Biochemist: What is the target, and where does the binder sit?

Structural biologist: It is the oxepin-CoA hydrolase / 3-oxo-5,6-dehydrosuberyl-CoA semialdehyde dehydrogenase from Cyclonatronum, possibly just one domain of it. Our 94-residue minibinder sits on a site formed mostly by helices and loops. All structures and binding effects here are computed rather than measured, so they may be mistaken.

Biochemist: The target sequence is: MTLHELAQHIDKLQADTQPRWGKMTAQHMVEHLTSTLLLATGKNDVKVYTPQNQLAQMRAFLMSDKPIPRGVVSPAVGSELPKLRNESFEAAVSEFKAELSDFVAYYEANPEAVHINPAFGELSFPEWEQFMKKHFTHHFEQFGLLG

The starting binder, our first reference, is: QKLKQKNDKELVLVLELEDTSYAAAEFLTWYAYGLLWLIEEKLSGLGEEVGITIIPSGNKLTLIVDIEFYKKNKKAVDKVVKEVQKMFDGVKKN

Computed backbone of the complex, before any changes:
Amino acid sequence: MTLHELAQHIDKLQADTQPRWGKMTAQHMVEHLTSTLLLATGKNDVKVYTPQNQLAQMRAFLMSDKPIPRGVVSPAVGSELPKLRNESFEAAVSEFKAELSDFVAYYEANPEAVHINPAFGELSFPEWEQFMKKHFTHHFEQFGLLG
Amino acid sequence: QKLKQKNDKELVLVLELEDTSYAAAEFLTWYAYGLLWLIEEKLSGLGEEVGITIIPSGNKLTLIVDIEFYKKNKKAVDKVVKEVQKMFDGVKKN
Repeated sequence: MTLHELAQHIDKLQADTQPRWGKMTAQHMVEHLTSTLLLATGKNDVKVYTPQNQLAQMRAFLMSDKPIPRGVVSPAVGSELPKLRNESFEAAVSEFKAELSDFVAYYEANPEAVHINPAFGELSFPEWEQFMKKHFTHHFEQFGLLG
Repeated sequence: QKLKQKNDKELVLVLELEDTSYAAAEFLTWYAYGLLWLIEEKLSGLGEEVGITIIPSGNKLTLIVDIEFYKKNKKAVDKVVKEVQKMFDGVKKN
């Protein structure tokens, strides 16, 4: 499944769709995904939480073909929700789609660019694609969008 | 800190960051995915399903070890858990 095909599941999301676990609202989830697209195109700064001597191991996971381990149960993200950035759910979805399109265009124009991910360090476009596929799958499942 | 028996079926270890931010919680989810992937790779030679679960929630990672899995594989599990604790100490210091 391409990243584009995966992202189309966002069209099933409604403003009042409830998560299967955690405290996120639908708009929080959409804005959360958009924030990672902004990281991928260098629009936001973040620190790397993973120590340098562990980055190779974390990147091996990221680039593996194995599914996310079934033994990680992710009930919640964060203790406090970030402030919403968009005036409406519809505006948030529109921004997500625009930033996803920009993500692809950015790396077509800048094929050698690298940007920081807090868990995996500096990532190239193929690595960011892999990150986005795993990340979108995780949150789309959280909101029941994948089945 | 060591695995503590939670009930008849489970041993538990809780690892905690001081950073309670949303960014730290998001990081811990991805870190848990990579951590369990690594654990499963290290224990792949045992010939059975790895009886370890990780729950990232807020600023915490909770490792849950199935007690029968532990009894069968004590030495291997103790070694992996010690390595996980050392790795997490590195995250705390970073």

The first trial is p.Thr29Ile. What does it do?

Structural biologist: Thr29, in the binder's first helix, only grazes target His138. Predicted binding is about the same with isoleucine. The new side chain rests against target Pro75, a reasonable nonpolar pairing that seems to add little.

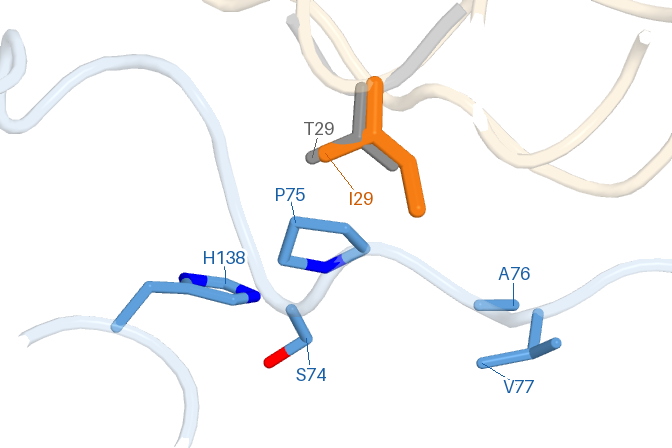
The p.Thr29Ile change near target Pro75 and His138, with the old side chain gray, the new one orange and target residues blue. The close-ups each come from a single predicted structure, whose polar contacts are dashed; only those that persist from model to model count as bonds in the text.

Biochemist: What about p.Leu38Phe, further along that helix?

Structural biologist: Leu38 brushes target Gln57. The variant comes out level with the reference in the prediction. Phenylalanine makes fuller contact with Gln57, but a ring against a polar side chain probably offers little reward.

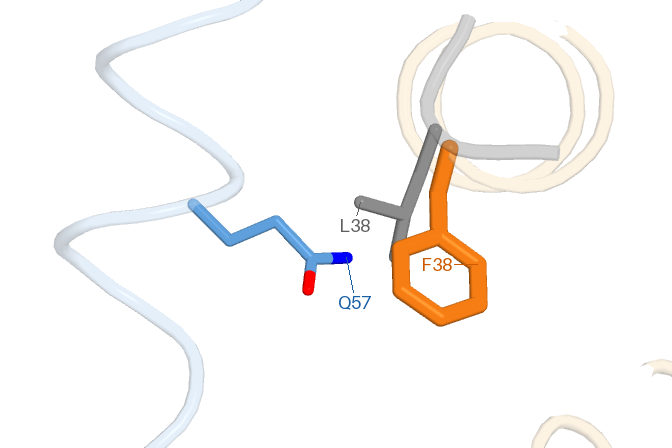
The p.Leu38Phe change beside target Gln57.

Biochemist: And p.Met87Arg, in the binder's second helix?

Structural biologist: Met87 lies against target Gln54 and hydrogen-bonds to it through the backbone. Arginine is expected to bind about equally well. It keeps both interactions and adds a hydrogen bond to target Gln57, which may merely replace bonds to water.

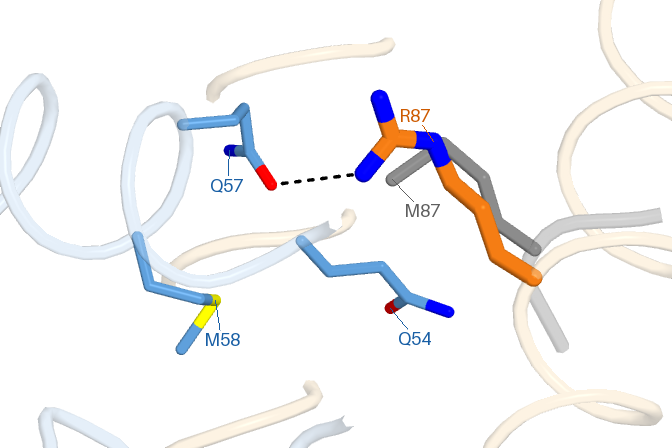
The p.Met87Arg change with target Gln54, Gln57 and Met58.

Biochemist: What happens with p.Ala24Gly?

Structural biologist: Ala24, in the first helix, sits against target Tyr49. The prediction hardly moves. Without the methyl group, only a faint contact with Tyr49 remains, so that small patch appears dispensable.

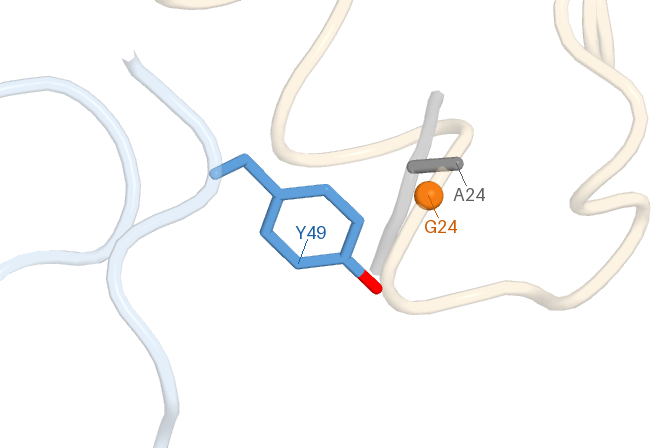
The p.Ala24Gly change next to target Tyr49.

Biochemist: How does p.Gly47Asn fare?

Structural biologist: Gly47 is in a binder loop and has no consistent contact with the target. The variant is neither a better nor a poorer predicted binder. Asparagine finds no lasting partner either, which is probably why.

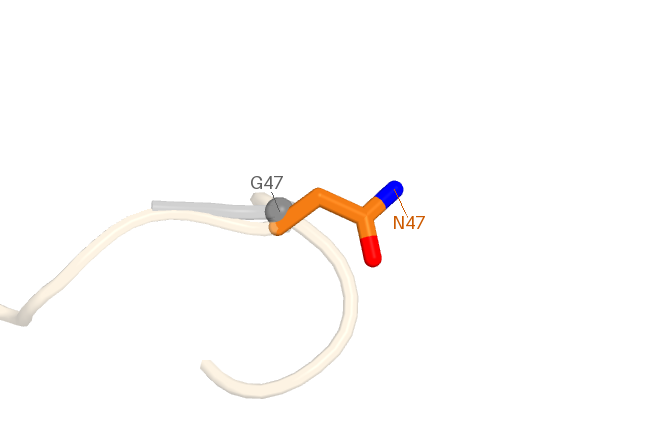
The p.Gly47Asn change, with the old binder laid onto the new pose and no target residue near enough to draw.

Biochemist: What about p.Thr53Tyr, on the binder's third strand?

Structural biologist: Thr53 leans on target Val73. Tyrosine is predicted to bind much as the reference does. It lies against target Gly71 instead, apparently exchanging one contact for another of similar worth.

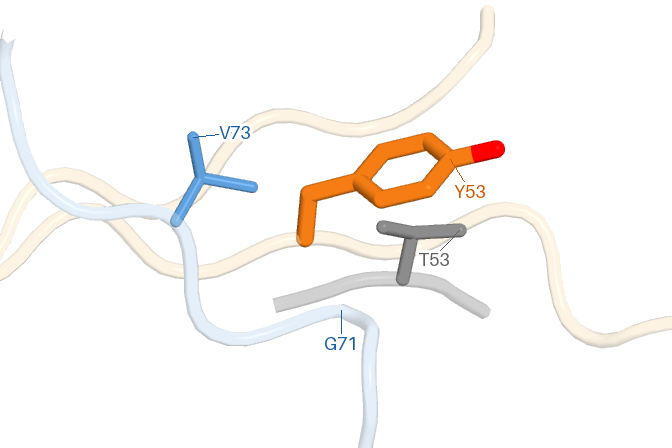
The p.Thr53Tyr change with target Gly71 and Val73.

Biochemist: And its neighbor, p.Ile52Val?

Structural biologist: Ile52 only skims target Gly71. This one comes out about even in the prediction. Valine skims the same residue, suggesting that the carbon it lacks contributes little to the interface.

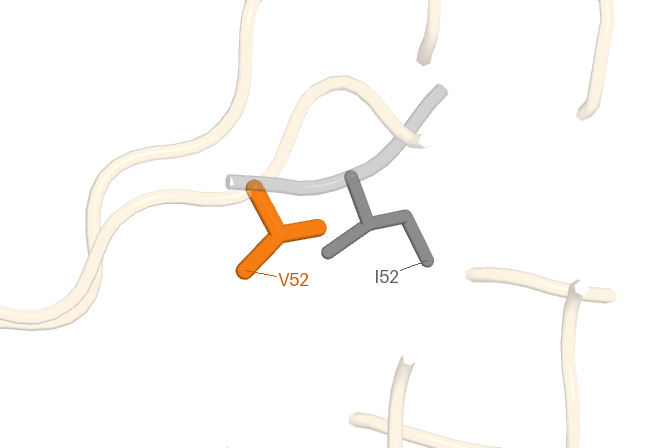
The p.Ile52Val change, with no target residue near enough to draw.

Biochemist: What does p.Gly90Val do?

Structural biologist: Gly90, in the second helix, makes glancing contact with target Pro51 and Gln54. Expected binding is essentially unchanged. Valine settles against Pro51, but binder Val91 and Asn94 already touch that ring, so further cover may be redundant.

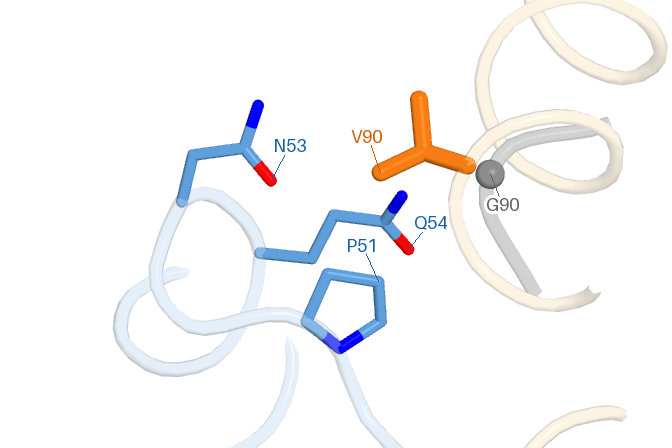
The p.Gly90Val change with target Pro51, Asn53 and Gln54.

Biochemist: How about p.Tyr33Val?

Structural biologist: Tyr33, in the first helix, nestles against target Phe61, Ile68 and Val72 and hydrogen-bonds to His138. Valine is predicted to bind about as well. It trades all those partners for target Val73. Binder Leu36 also loses target Val72, and binder Trp37 loses target Ala60 and Ser64. The contacts don't explain why so much loss is tolerated.

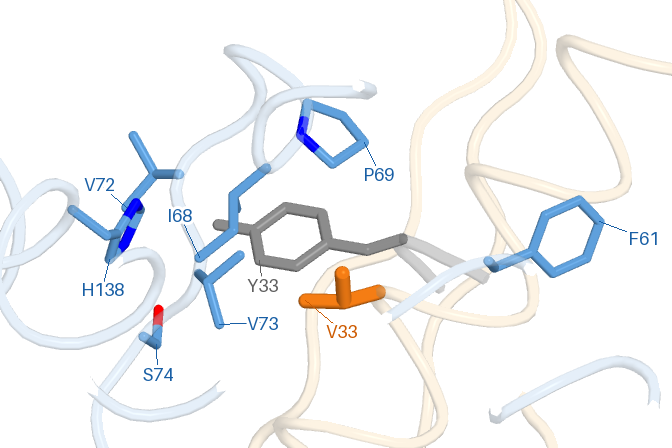
The p.Tyr33Val change among target Phe61, Ile68, Val72, Val73 and His138.

Biochemist: What happens at the binder's C-terminus with p.Asn94Asp?

Structural biologist: Asn94 hydrogen-bonds to the backbone of target Val48 and Tyr49 and rests on Pro51. Aspartate leaves predicted binding roughly where it is. The hydrogen bonds disappear, leaving light touches on target Lys47, Tyr49 and Pro51. Bonds at a chain end, which is often mobile, may be worth little.

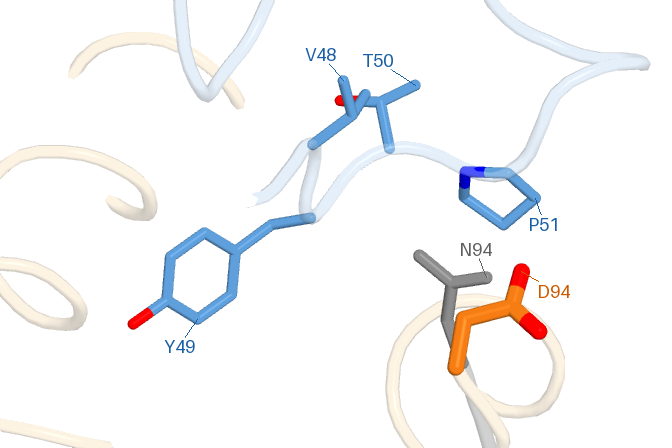
The p.Asn94Asp change beside target Val48, Tyr49, Thr50 and Pro51.

Biochemist: And p.Asn94Tyr at the same position?

Structural biologist: This also replaces the asparagine bonded to the target's Val48 and Tyr49 backbone, and it too ties with the reference in the prediction. Tyrosine lies along target Tyr49, Thr50 and Pro51, while binder Trp30 picks up target Thr36, Pro118 and Ala119. With amide, acid and ring faring alike, the position looks permissive. The starting design is still the reference.

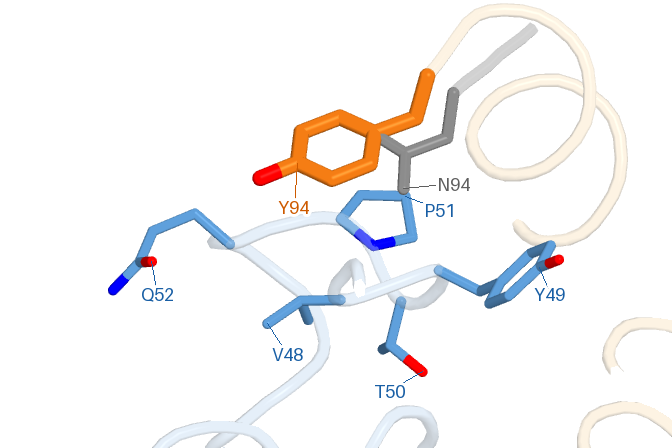
The p.Asn94Tyr change along the target stretch from Val48 to Gln52.

Biochemist: What about p.Glu26Gln?

Structural biologist: Glu26, in the first helix, lies against target His32 and hydrogen-bonds to both His32 and His135. The variant is expected to be a stronger binder, and it becomes the reference. Glutamine keeps its contact and bond with His32 but loses the bond to His135, so added contacts at this position aren't the explanation. Perhaps a neutral amide is cheaper to pull out of water than a charged carboxylate.

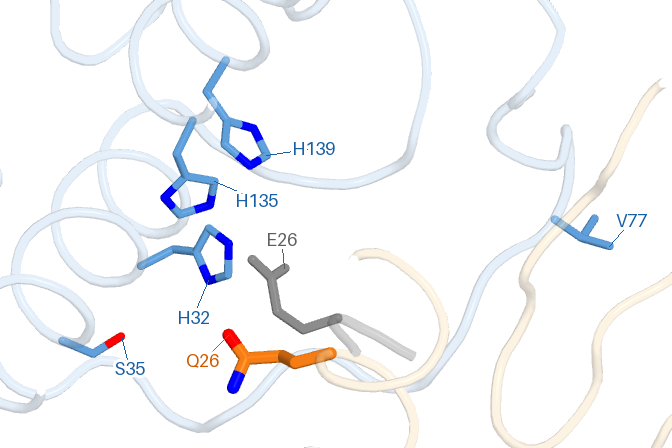
The p.Glu26Gln change with target His32, Ser35, Val77, His135 and His139.

Biochemist: With Gln26 in place, what does p.Pro56Val do?

Structural biologist: Pro56, on the third strand, rests against target Val72. Valine comes out ahead in the prediction, so the new reference carries both Gln26 and Val56. Val56 forms a backbone-to-backbone hydrogen bond with target Val73. Proline lacks a backbone NH, so replacing it plausibly lets the strand pair further along this target loop.

The surroundings shift too. Binder Thr29 gains a hydrogen bond to target Ser74, while binder Tyr22 and Trp30 gain contact with target Val77 and Phe61, respectively. Binder Ala32, Thr53 and Ile55 ease away from target Val72, Val73 and Pro75, in that order. The benefit may reflect this wider reseating as well.

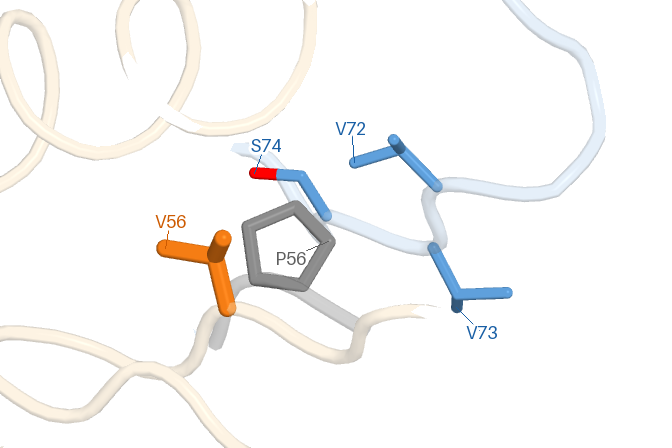
The p.Pro56Val change alongside target Val72, Val73 and Ser74.

Biochemist: How does p.Val91Asp fare?

Structural biologist: Val91, in the second helix, sits against target Pro51. The variant is predicted to bind worse than the reference, so valine stays. Aspartate holds no lasting contact with the target, probably because a charged group is a poor partner for proline's nonpolar ring.

Nearby, binder Met87 loses its backbone bond to target Gln54. Further off, binder Tyr22 and Thr53 lose target Val77 and Gly71. New contacts, from binder Asp19 to target Tyr49 and from binder Tyr22 and Gln26 to target His32, apparently don't compensate.

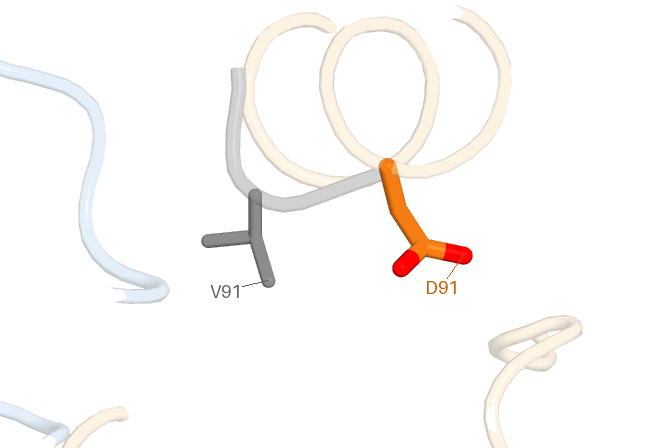
The p.Val91Asp change, with the old binder laid onto the new pose and no target residue near enough to draw.

Biochemist: What about p.Tyr33Arg?

Structural biologist: In the current reference, Tyr33 lies against target Phe61, Ile68 and Val72, without its earlier hydrogen bond. Arginine makes no real difference to predicted binding and isn't kept. It touches the same residues, presumably with its hydrocarbon stem, and hydrogen-bonds to target His138. Binder Tyr31 also gains contact with target Gln54. Together with the valine trial, this suggests that position 33 doesn't require an aromatic ring.

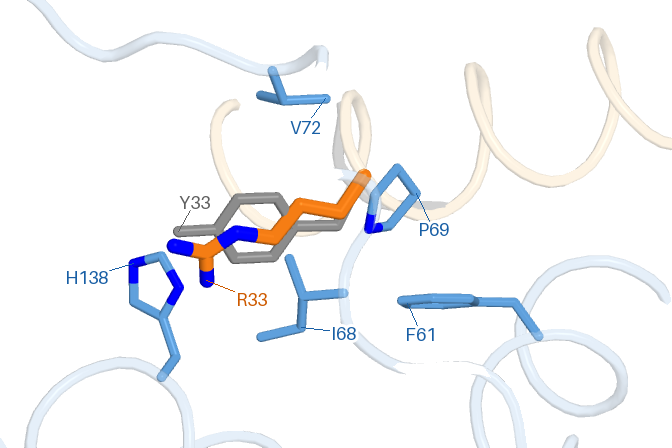
The p.Tyr33Arg change among target Phe61, Ile68, Pro69, Val72 and His138.

Biochemist: And p.Ala32Leu?

Structural biologist: Ala32, in the first helix, now only brushes target Val72. With leucine the design is a far poorer predicted binder, and the reference stands. Leucine makes no more of Val72 than alanine does, but its neighbors rearrange. Binder Thr29 loses its bond to target Ser74, and binder Trp30 loses target Phe61 and Ile68. Binder Gln26 bonds to target Ser35, while binder Thr29 and Tyr33 meet target Pro75 and His138. My inference is that the extra bulk disturbs how the helix sits, pulling Trp30 off part of its hydrophobic patch.

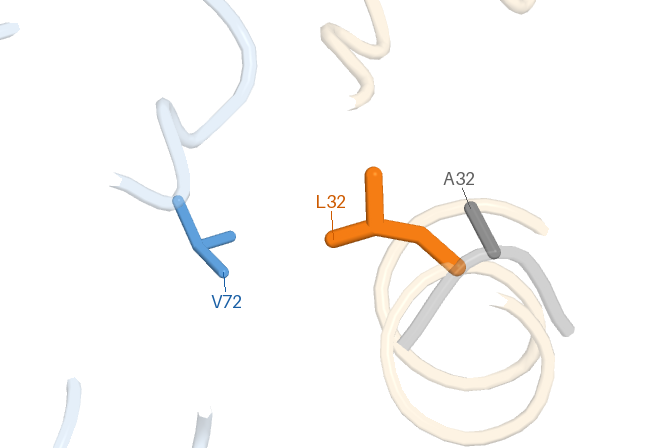
The p.Ala32Leu change beside target Val72.

Biochemist: Which design is best overall?

Structural biologist: The one with p.Glu26Gln and p.Pro56Val. It is expected to be a stronger binder than the starting design, and its interface is modelled with confidence. Its sequence is: QKLKQKNDKELVLVLELEDTSYAAAQFLTWYAYGLLWLIEEKLSGLGEEVGITIIVSGNKLTLIVDIEFYKKNKKAVDKVVKEVQKMFDGVKKN

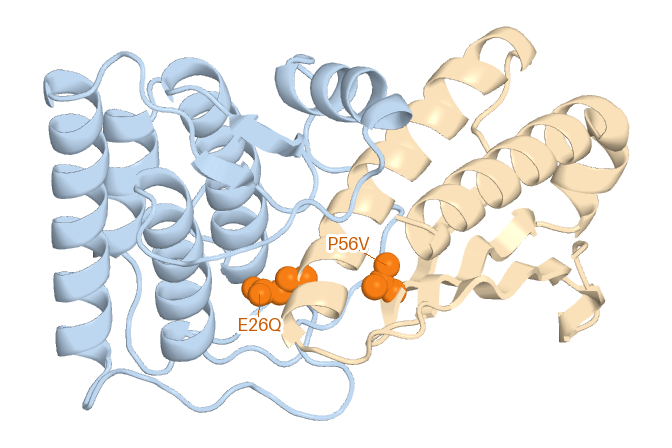
The whole final complex, with the target pale blue, the binder pale orange and the side chains that differ from the start as orange spheres.

Biochemist: So what does this target want from a binder?

Structural biologist: The predictions favor a helix presenting large hydrophobic side chains. Binder Phe27 meets target Tyr49, Thr50, Pro118 and Ala119, and binder Trp30 meets target Phe61, Ile68, Phe120, Phe131 and His135. Binder Leu36 covers target Pro69, Gly71 and Val72, while binder Trp37 lies against target Ala60, Phe61, Ser64 and Lys66. Polar links include binder Thr29 to target Ser74, binder Tyr31 to target Gln54, and a salt bridge from binder Glu41 to target Lys66. Apart from Thr29, none of these binder residues is varied here, so their importance is inferred from the model.

Beside that helix, the predictions favor a strand whose backbone pairs with target Gly71 and Val73 through binder Ile54 and Val56, with valine preferred to proline at 56. They also favor neutral glutamine over glutamate at binder position 26, although Gln26 isn't among the final model's clear contacts. Position 32 appears to need a small side chain, and position 91 a nonpolar one facing target Pro51, so avoid bulk at the former and a negative charge at the latter. Binder positions 24, 29, 33, 38, 47, 52, 53, 87, 90 and 94 tolerate the changes tried, and an extra contact there isn't enough to improve predicted binding.